The starting design was a 65-residue helical minibinder set against adenosylcobinamide-phosphate guanylyltransferase from Planococcaceae, with its third helix supplying most of the interface.

Target sequence: MHIVFGGAFNGKRQYVKEQLKTHNVDWNEARLPEIATRETVVIAGLENWVRQQLEQGFSEQYMIEQVRKIAGQKQLLQIWVLTDLNRGIVPTERIEREMRDVLGRLYQFLFHEAESITRIWYGIPQTIKGADQDENLHKNRR

Starting design: SNPTYEEVEEFARRLFRENREKIIELIREKGYVPDEEELPEDVYIDFLFENYWFELVELYKKAQQ

In silico complex, binder last:
Amino acid sequence: MHIVFGGAFNGKRQYVKEQLKTHNVDWNEARLPEIATRETVVIAGLENWVRQQLEQGFSEQYMIEQVRKIAGQKQLLQIWVLTDLNRGIVPTERIEREMRDVLGRLYQFLFHEAESITRIWYGIPQTIKGADQDENLHKNRR
Amino acid sequence: SNPTYEEVEEFARRLFRENREKIIELIREKGYVPDEEELPEDVYIDFLFENYWFELVELYKKAQQ
Repeated sequence: MHIVFGGAFNGKRQYVKEQLKTHNVDWNEARLPEIATRETVVIAGLENWVRQQLEQGFSEQYMIEQVRKIAGQKQLLQIWVLTDLNRGIVPTERIEREMRDVLGRLYQFLFHEAESITRIWYGIPQTIKGADQDENLHKNRR
Repeated sequence: SNPTYEEVEEFARRLFRENREKIIELIREKGYVPDEEELPEDVYIDFLFENYWFELVELYKKAQQ
């Protein structure tokens, strides 16, 4: 699986969309895929999914298990679009503190499992782990 | 049924183009906007999806009624 991440104003989604323009992509925004109908899946808006799960009373353990289940589907080309967590602001709402804690643990797992990690800064990609993301998405997918 | 990413994206881009100043002002209330005057539309759309995806979906559904 592959990670593309950056802050809120970095154009992460457009970068991934351009890299995958020749693919049939199952794009999952604020949700996890249930049944993949295509070989390529994008998972974006994980923070919104976590917030929704917490609001519905689901546990951190349940959310981690669901993410592990998706990440374990090695037959899929998976691109996870992750937002860089704001470390300088302490949330005042309890649910937002819980979200930050859950997302931290989810990110630790995902970054460990990823074959490649690309950081986006105002549309400029920088490979952090693995091969260049362009090559991974275009040339190394056979 | 839930709309596709592409349907919500096109709706969000149209909404942004029609309400640019108001939406940028809303984003500035969050304290996240740099003082740069010419951020690409994709940057603002990225922010809207991160913070308002479910609201955009609901607005899209209302617009289809």

In the middle of that helix, binder Asp46 and Glu50 formed salt bridges with target Lys12 and Arg13. On one side, binder Ile27, Tyr32, Val33, Val43, Tyr44 and Phe47 gathered around Phe9 in a target loop. On the other, binder Trp53 and Phe54 covered a patch formed by target Glu29, Ala30, Asn48 and Gln52. All structures and binding outcomes here were predicted computationally, and none was measured.

Round 1 tested E6S, and the predicted effect was negative. Binder Glu6, in the first helix, had no consistent contact with the target, yet the serine variant could not be placed reliably. The contacts did not explain this result.

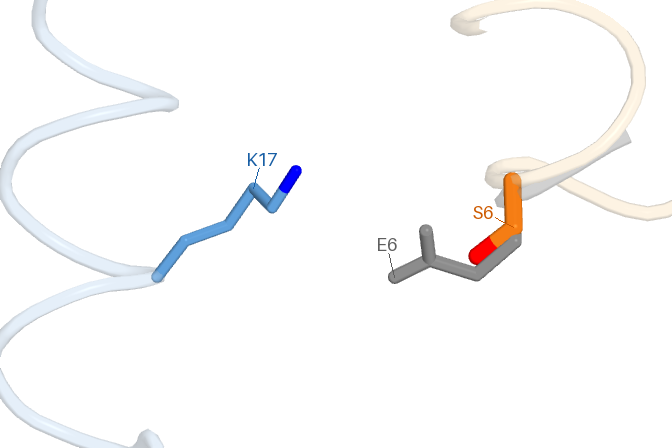
E6S is shown with target Lys17, with the old side chain in gray, the new one in orange and the target residue in blue. Dashes in these pictures mark polar contacts in a single prediction; only those that persist from model to model count as bonds in the text.

In round 2, E50D gave a predicted gain over the start and became the best design so far. Aspartate preserved the salt bridges to target Lys12 and Arg13 and the hydrogen bonds to Asn48 and Thr83. Nearby, binder Asp46 added packing against target Lys12 and a hydrogen bond to the Arg13 backbone. The shorter acid may have let the helix settle more closely without giving up its charge pairing.

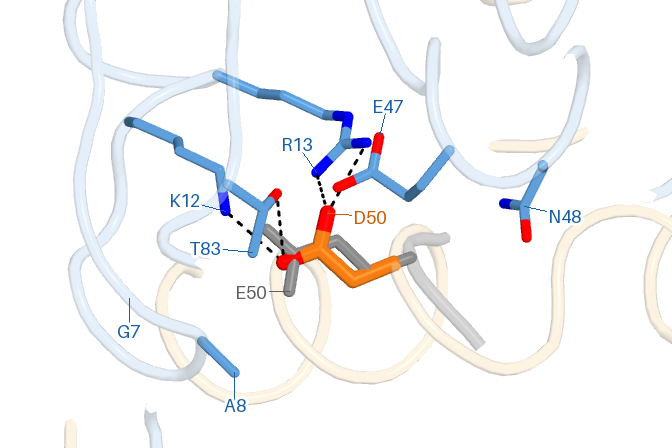
E50D is shown among target Lys12, Arg13, Glu47, Asn48 and Thr83.

With Y44L/F54T in round 3, the modelled interaction got weaker. Binder Tyr44 had rested against target Phe9, a contact that leucine did not maintain. Binder Phe54 had covered target Ala30, Asn48 and Gln52, whereas threonine only grazed Gln52. The loss of either aromatic ring could have been responsible.

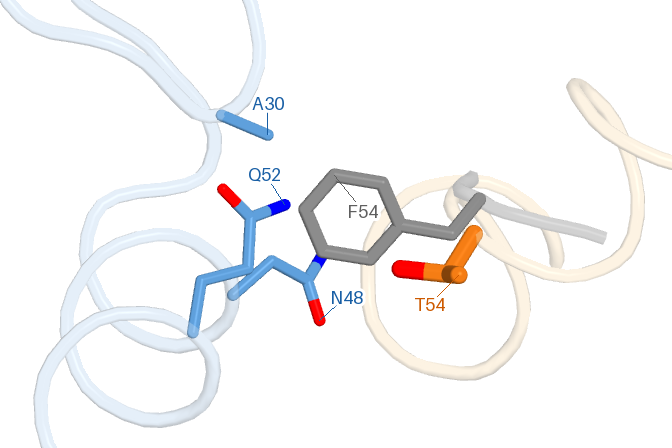
F54T is shown beside target Ala30, Asn48 and Gln52.

Round 4 combined D46Y/D50S/F54L, and computed binding went down sharply. No reliable bound arrangement emerged. The replacements removed both acids facing target Lys12 and Arg13, along with the ring at binder position 54. Lost charge pairing was a likely cause, although the edits were not separated.

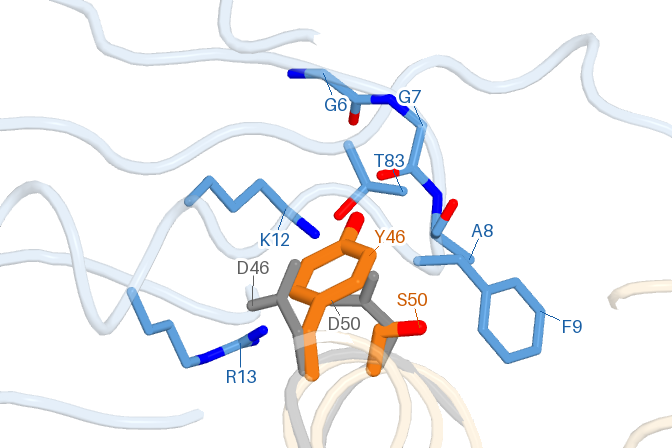
D46Y/D50S is laid onto the earlier design's pose, near target Phe9, Lys12, Arg13 and Thr83.

In round 5, Y5L/Y32F/D50L produced a large predicted loss and left the binder's placement uncertain. Binder Tyr5 had lain against target Arg13, Trp27 and Glu29, and binder Tyr32 against target Phe9. Leucine at position 50 resembled aspartate in shape but could form neither its salt bridges nor its side-chain hydrogen bond, which plausibly contributed.

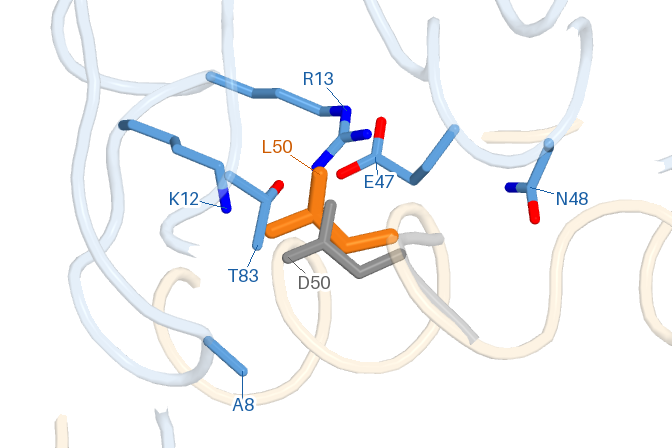
D50L is overlaid on the earlier design's pose, with target Lys12, Arg13, Asn48 and Thr83.

The round 6 variant, D50N, was predicted to bind more weakly than the best design so far. Asparagine hydrogen-bonded to target Arg13, Thr83 and the Ala8 backbone, but the salt bridges to Lys12 and Arg13 disappeared. Because size hardly changed, this single replacement suggested that the negative charge itself mattered.

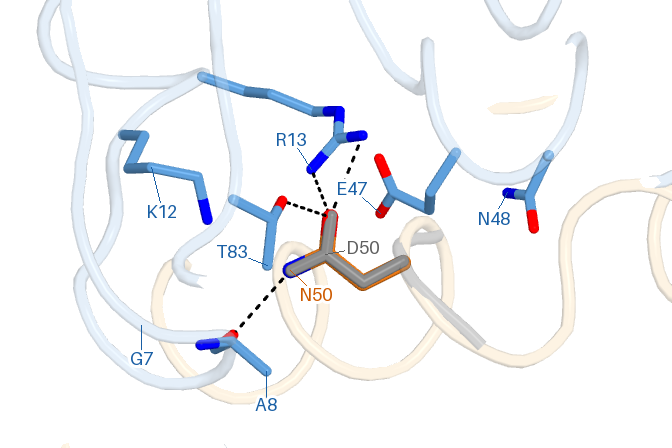
D50N is shown with target Ala8, Lys12, Arg13 and Thr83.

Round 7 introduced Y32E/F49L/D50E, with a negative predicted effect. Binder Glu32 only brushed target Phe9, where tyrosine had packed. Binder Leu49 still met target Arg13 but lacked the hydrogen bond from its backbone to target Asn48. Glutamate at position 50 kept the salt bridges, although it reversed the favorable shortening of round 2.

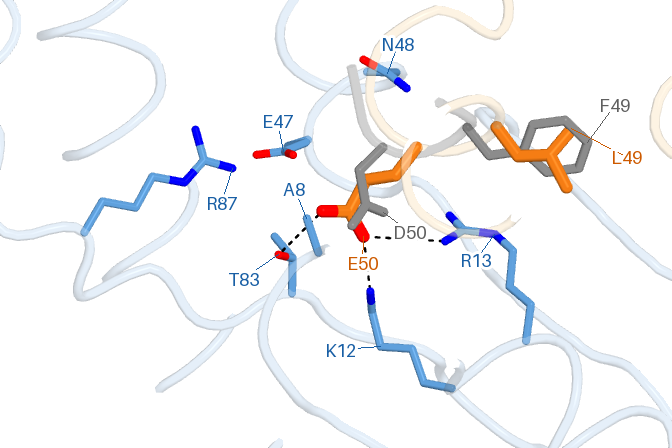
F49L/D50E is shown near target Lys12, Arg13, Glu47 and Asn48.

Computed binding went down with V33P/F49L in round 8. Proline in the binder loop gave up valine's contact with target Phe9. Leu49 again retained packing on target Arg13 while its backbone lost the bond to target Asn48. Phenylalanine may have helped position this stretch of helix, but F49L was never tested alone.

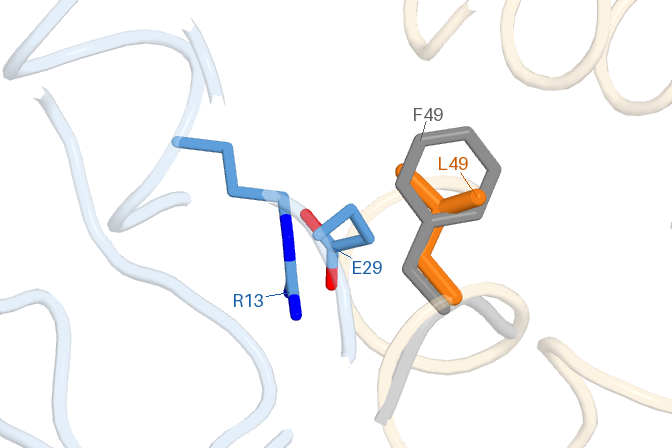
F49L is shown beside target Arg13 and Glu29.

Round 9 tested Y5S and returned a predicted loss. From the binder's first helix, tyrosine had reached target Arg13, Trp27 and Glu29, whereas serine made only glancing contact with Trp27 and Glu29. Its side chain was probably too short to cover this surface.

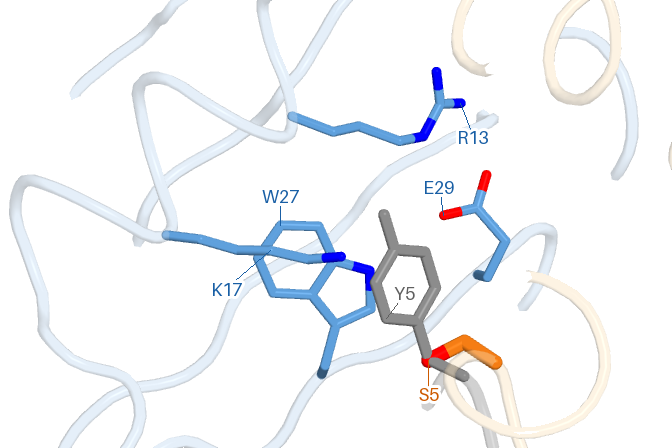
Y5S is shown with target Arg13, Lys17, Trp27 and Glu29.

In round 10, L39T/V43Y made the modelled interaction stronger, and both replacements joined E50D in the best design so far. Binder Val43 had contacted only target Phe9. Tyrosine also reached target Asn10, Gly11, Tyr122 and Gly123, hydrogen-bonding to the backbone of the latter pair. Binder position 39 meanwhile exchanged its contact with target Tyr122 for one with Phe9, and binder Phe47 lost its packing on Phe9. A ring spanning both target loops was a plausible source of the gain, though threonine may have shared in it.

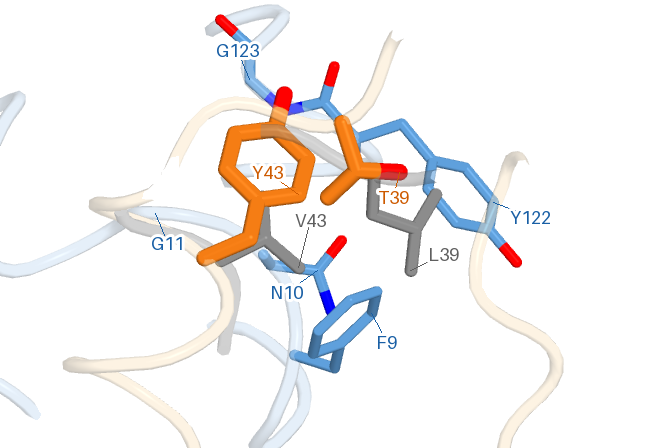
L39T/V43Y is shown among target Phe9, Asn10, Gly11, Tyr122 and Gly123.

The variant of round 11, I27V/Y43F/F54Y, was predicted to bind more tightly still and was carried forward. Binder Val27 remained against target Phe9. Binder Phe43 kept tyrosine's packing without its hydrogen bonds, suggesting that the ring was the more important feature there. Binder Tyr54 retained the contacts of phenylalanine and added hydrogen bonds to target Gln52 and the Asn48 backbone. A hydroxyl suited this polar patch, although its contribution was not isolated.

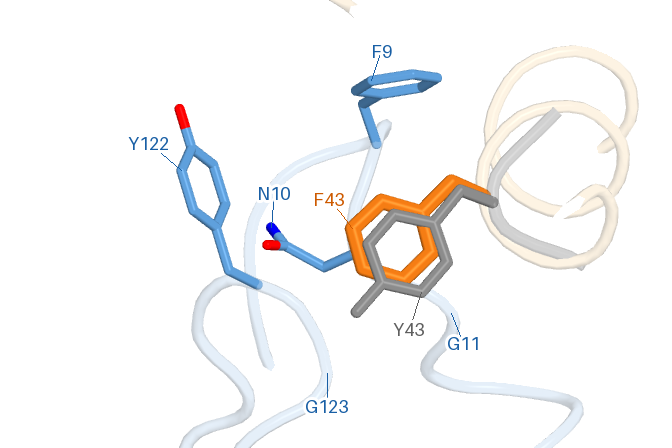
Y43F is shown with target Phe9, Asn10, Gly11, Tyr122 and Gly123.

Round 12 applied D46S/F49R, and the predicted effect was strongly negative, with no dependable model of the complex. Binder Asp46 had paired with target Lys12 and Arg13 and hydrogen-bonded to the backbone from Gly11 to Arg13, a role that neutral serine could hardly fill. Arginine at binder position 49 also put a positive charge where phenylalanine had lain against target Arg13 and Glu29. Either change could have disrupted the site.

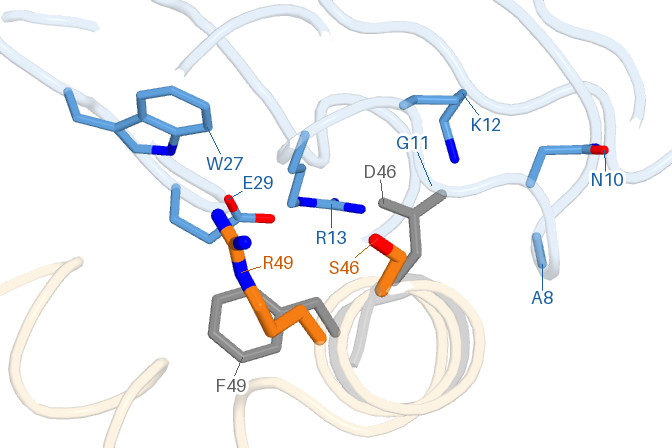
D46S/F49R is laid onto the earlier design's pose, beside target Gly11, Lys12, Arg13 and Glu29.

With Y5L/D50T/W53R in round 13, computed binding fell steeply, and the binder could not be positioned with confidence. Threonine removed the charge at position 50. The other replacements took away the rings of binder Tyr5, by then against target Lys17 and Trp27, and binder Trp53, against target Glu29 and Ala30. Their separate costs could not be assigned.

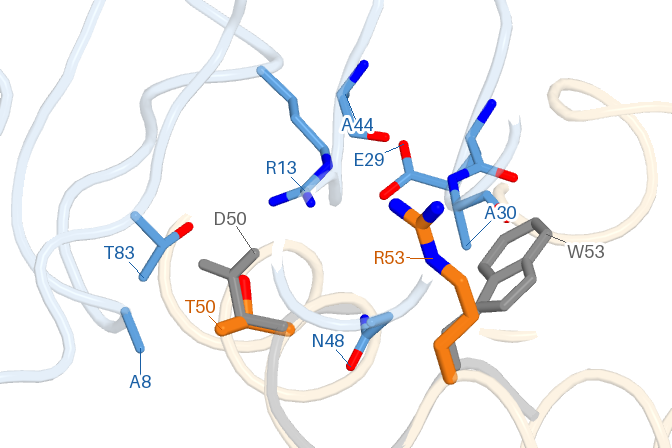
D50T/W53R is overlaid on the earlier design's pose, with target Arg13, Glu29, Ala30 and Thr83.

In round 14, Y5W/D50A/Y54E made the modelled interaction much weaker and left no trustworthy pose. Alanine could not reproduce the salt bridges of binder Asp50, glutamate replaced the ring lying on target Ala30, Asn48 and Gln52, and tryptophan added bulk at binder position 5. The result was consistent with a need for an acid at position 50, without isolating it.

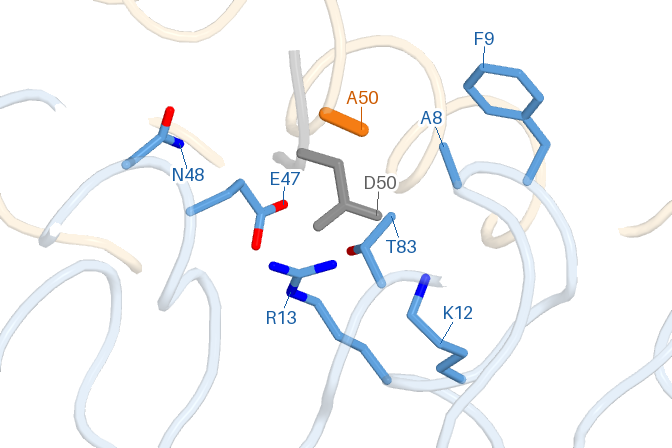
D50A is shown among target Ala8, Lys12, Arg13, Glu47 and Thr83.

Round 15 tested K30L/Y44F/F49Y, and the predicted loss was large, with the bound arrangement unresolved. Binder Lys30 had only skimmed target Arg87, while binder Tyr44 had packed against target Phe9, and binder Phe49 against target Arg13 and Glu29. Both aromatic replacements kept their rings and merely removed or added a hydroxyl, so the earlier contacts did not account for a drop of this size.

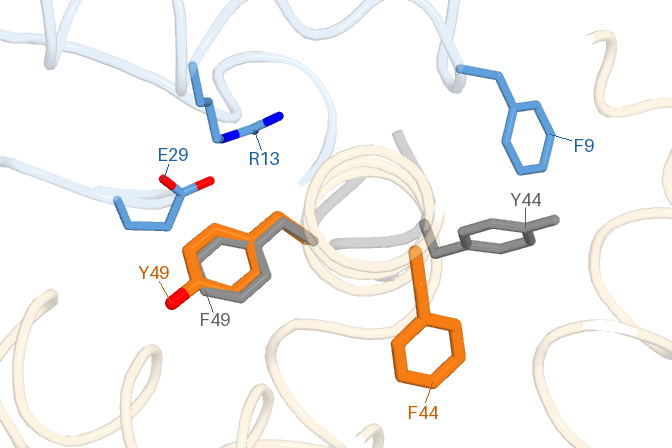
Y44F/F49Y is shown near target Phe9, Arg13 and Glu29.

The round 16 variant, D42L/F43L, was predicted to bind more weakly than the best design so far. Binder Leu42 rested against target Gln14, as aspartate had. Binder Leu43 still touched target Phe9 and Asn10 but no longer reached Gly11, Tyr122 or Gly123, supporting the inference that a ring was better able to span these loops.

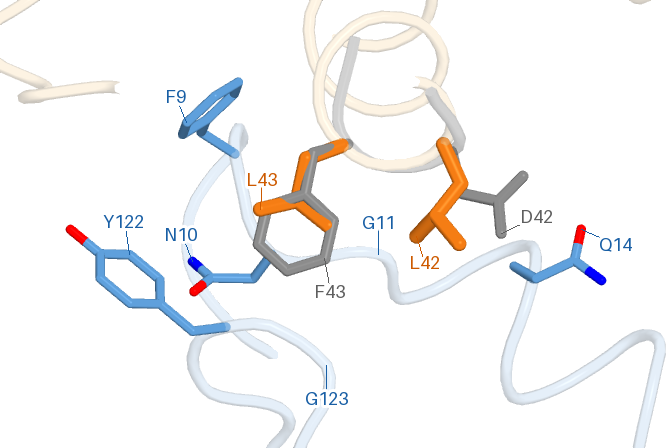
D42L/F43L is shown with target Phe9, Asn10, Gly11, Gln14, Tyr122 and Gly123.

The best design overall was that of round 11, which differed from the start by I27V/L39T/V43F/E50D/F54Y. Its interface was modelled with confidence, and its predicted binding was far stronger than that of the starting design.

Final design: SNPTYEEVEEFARRLFRENREKIIELVREKGYVPDEEETPEDFYIDFLFDNYWYELVELYKKAQQ

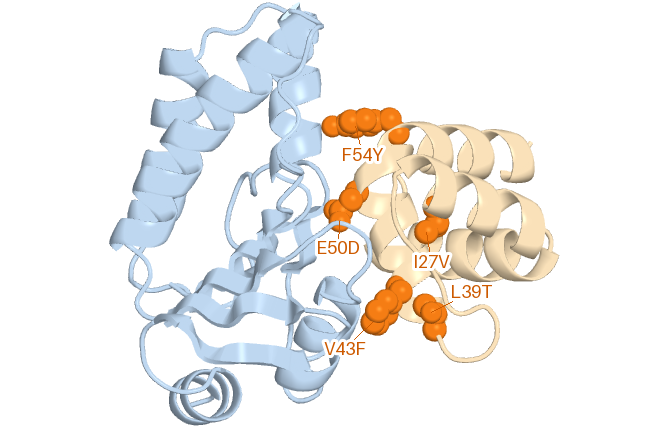
The whole final complex is shown with the target in pale blue, the binder in pale orange and the side chains that differ from the start as orange spheres.

Taken together, the predictions favored aspartates at binder positions 46 and 50, facing target Lys12 and Arg13, with aspartate preferred at 50 over both glutamate and asparagine. They also favored tyrosine at binder position 5, against target Trp27. Combined replacements pointed, less directly, to an aromatic ring at binder position 43 bridging the target's Phe9 and Tyr122 loops, tyrosine at 54 beside target Asn48 and Gln52, retention of binder Phe49 and Trp53, and nonpolar packing around target Phe9 from binder Tyr32, Val33 and Tyr44. The predictions argued against neutralizing either central acid, shrinking the interface aromatics or exchanging them for charged side chains.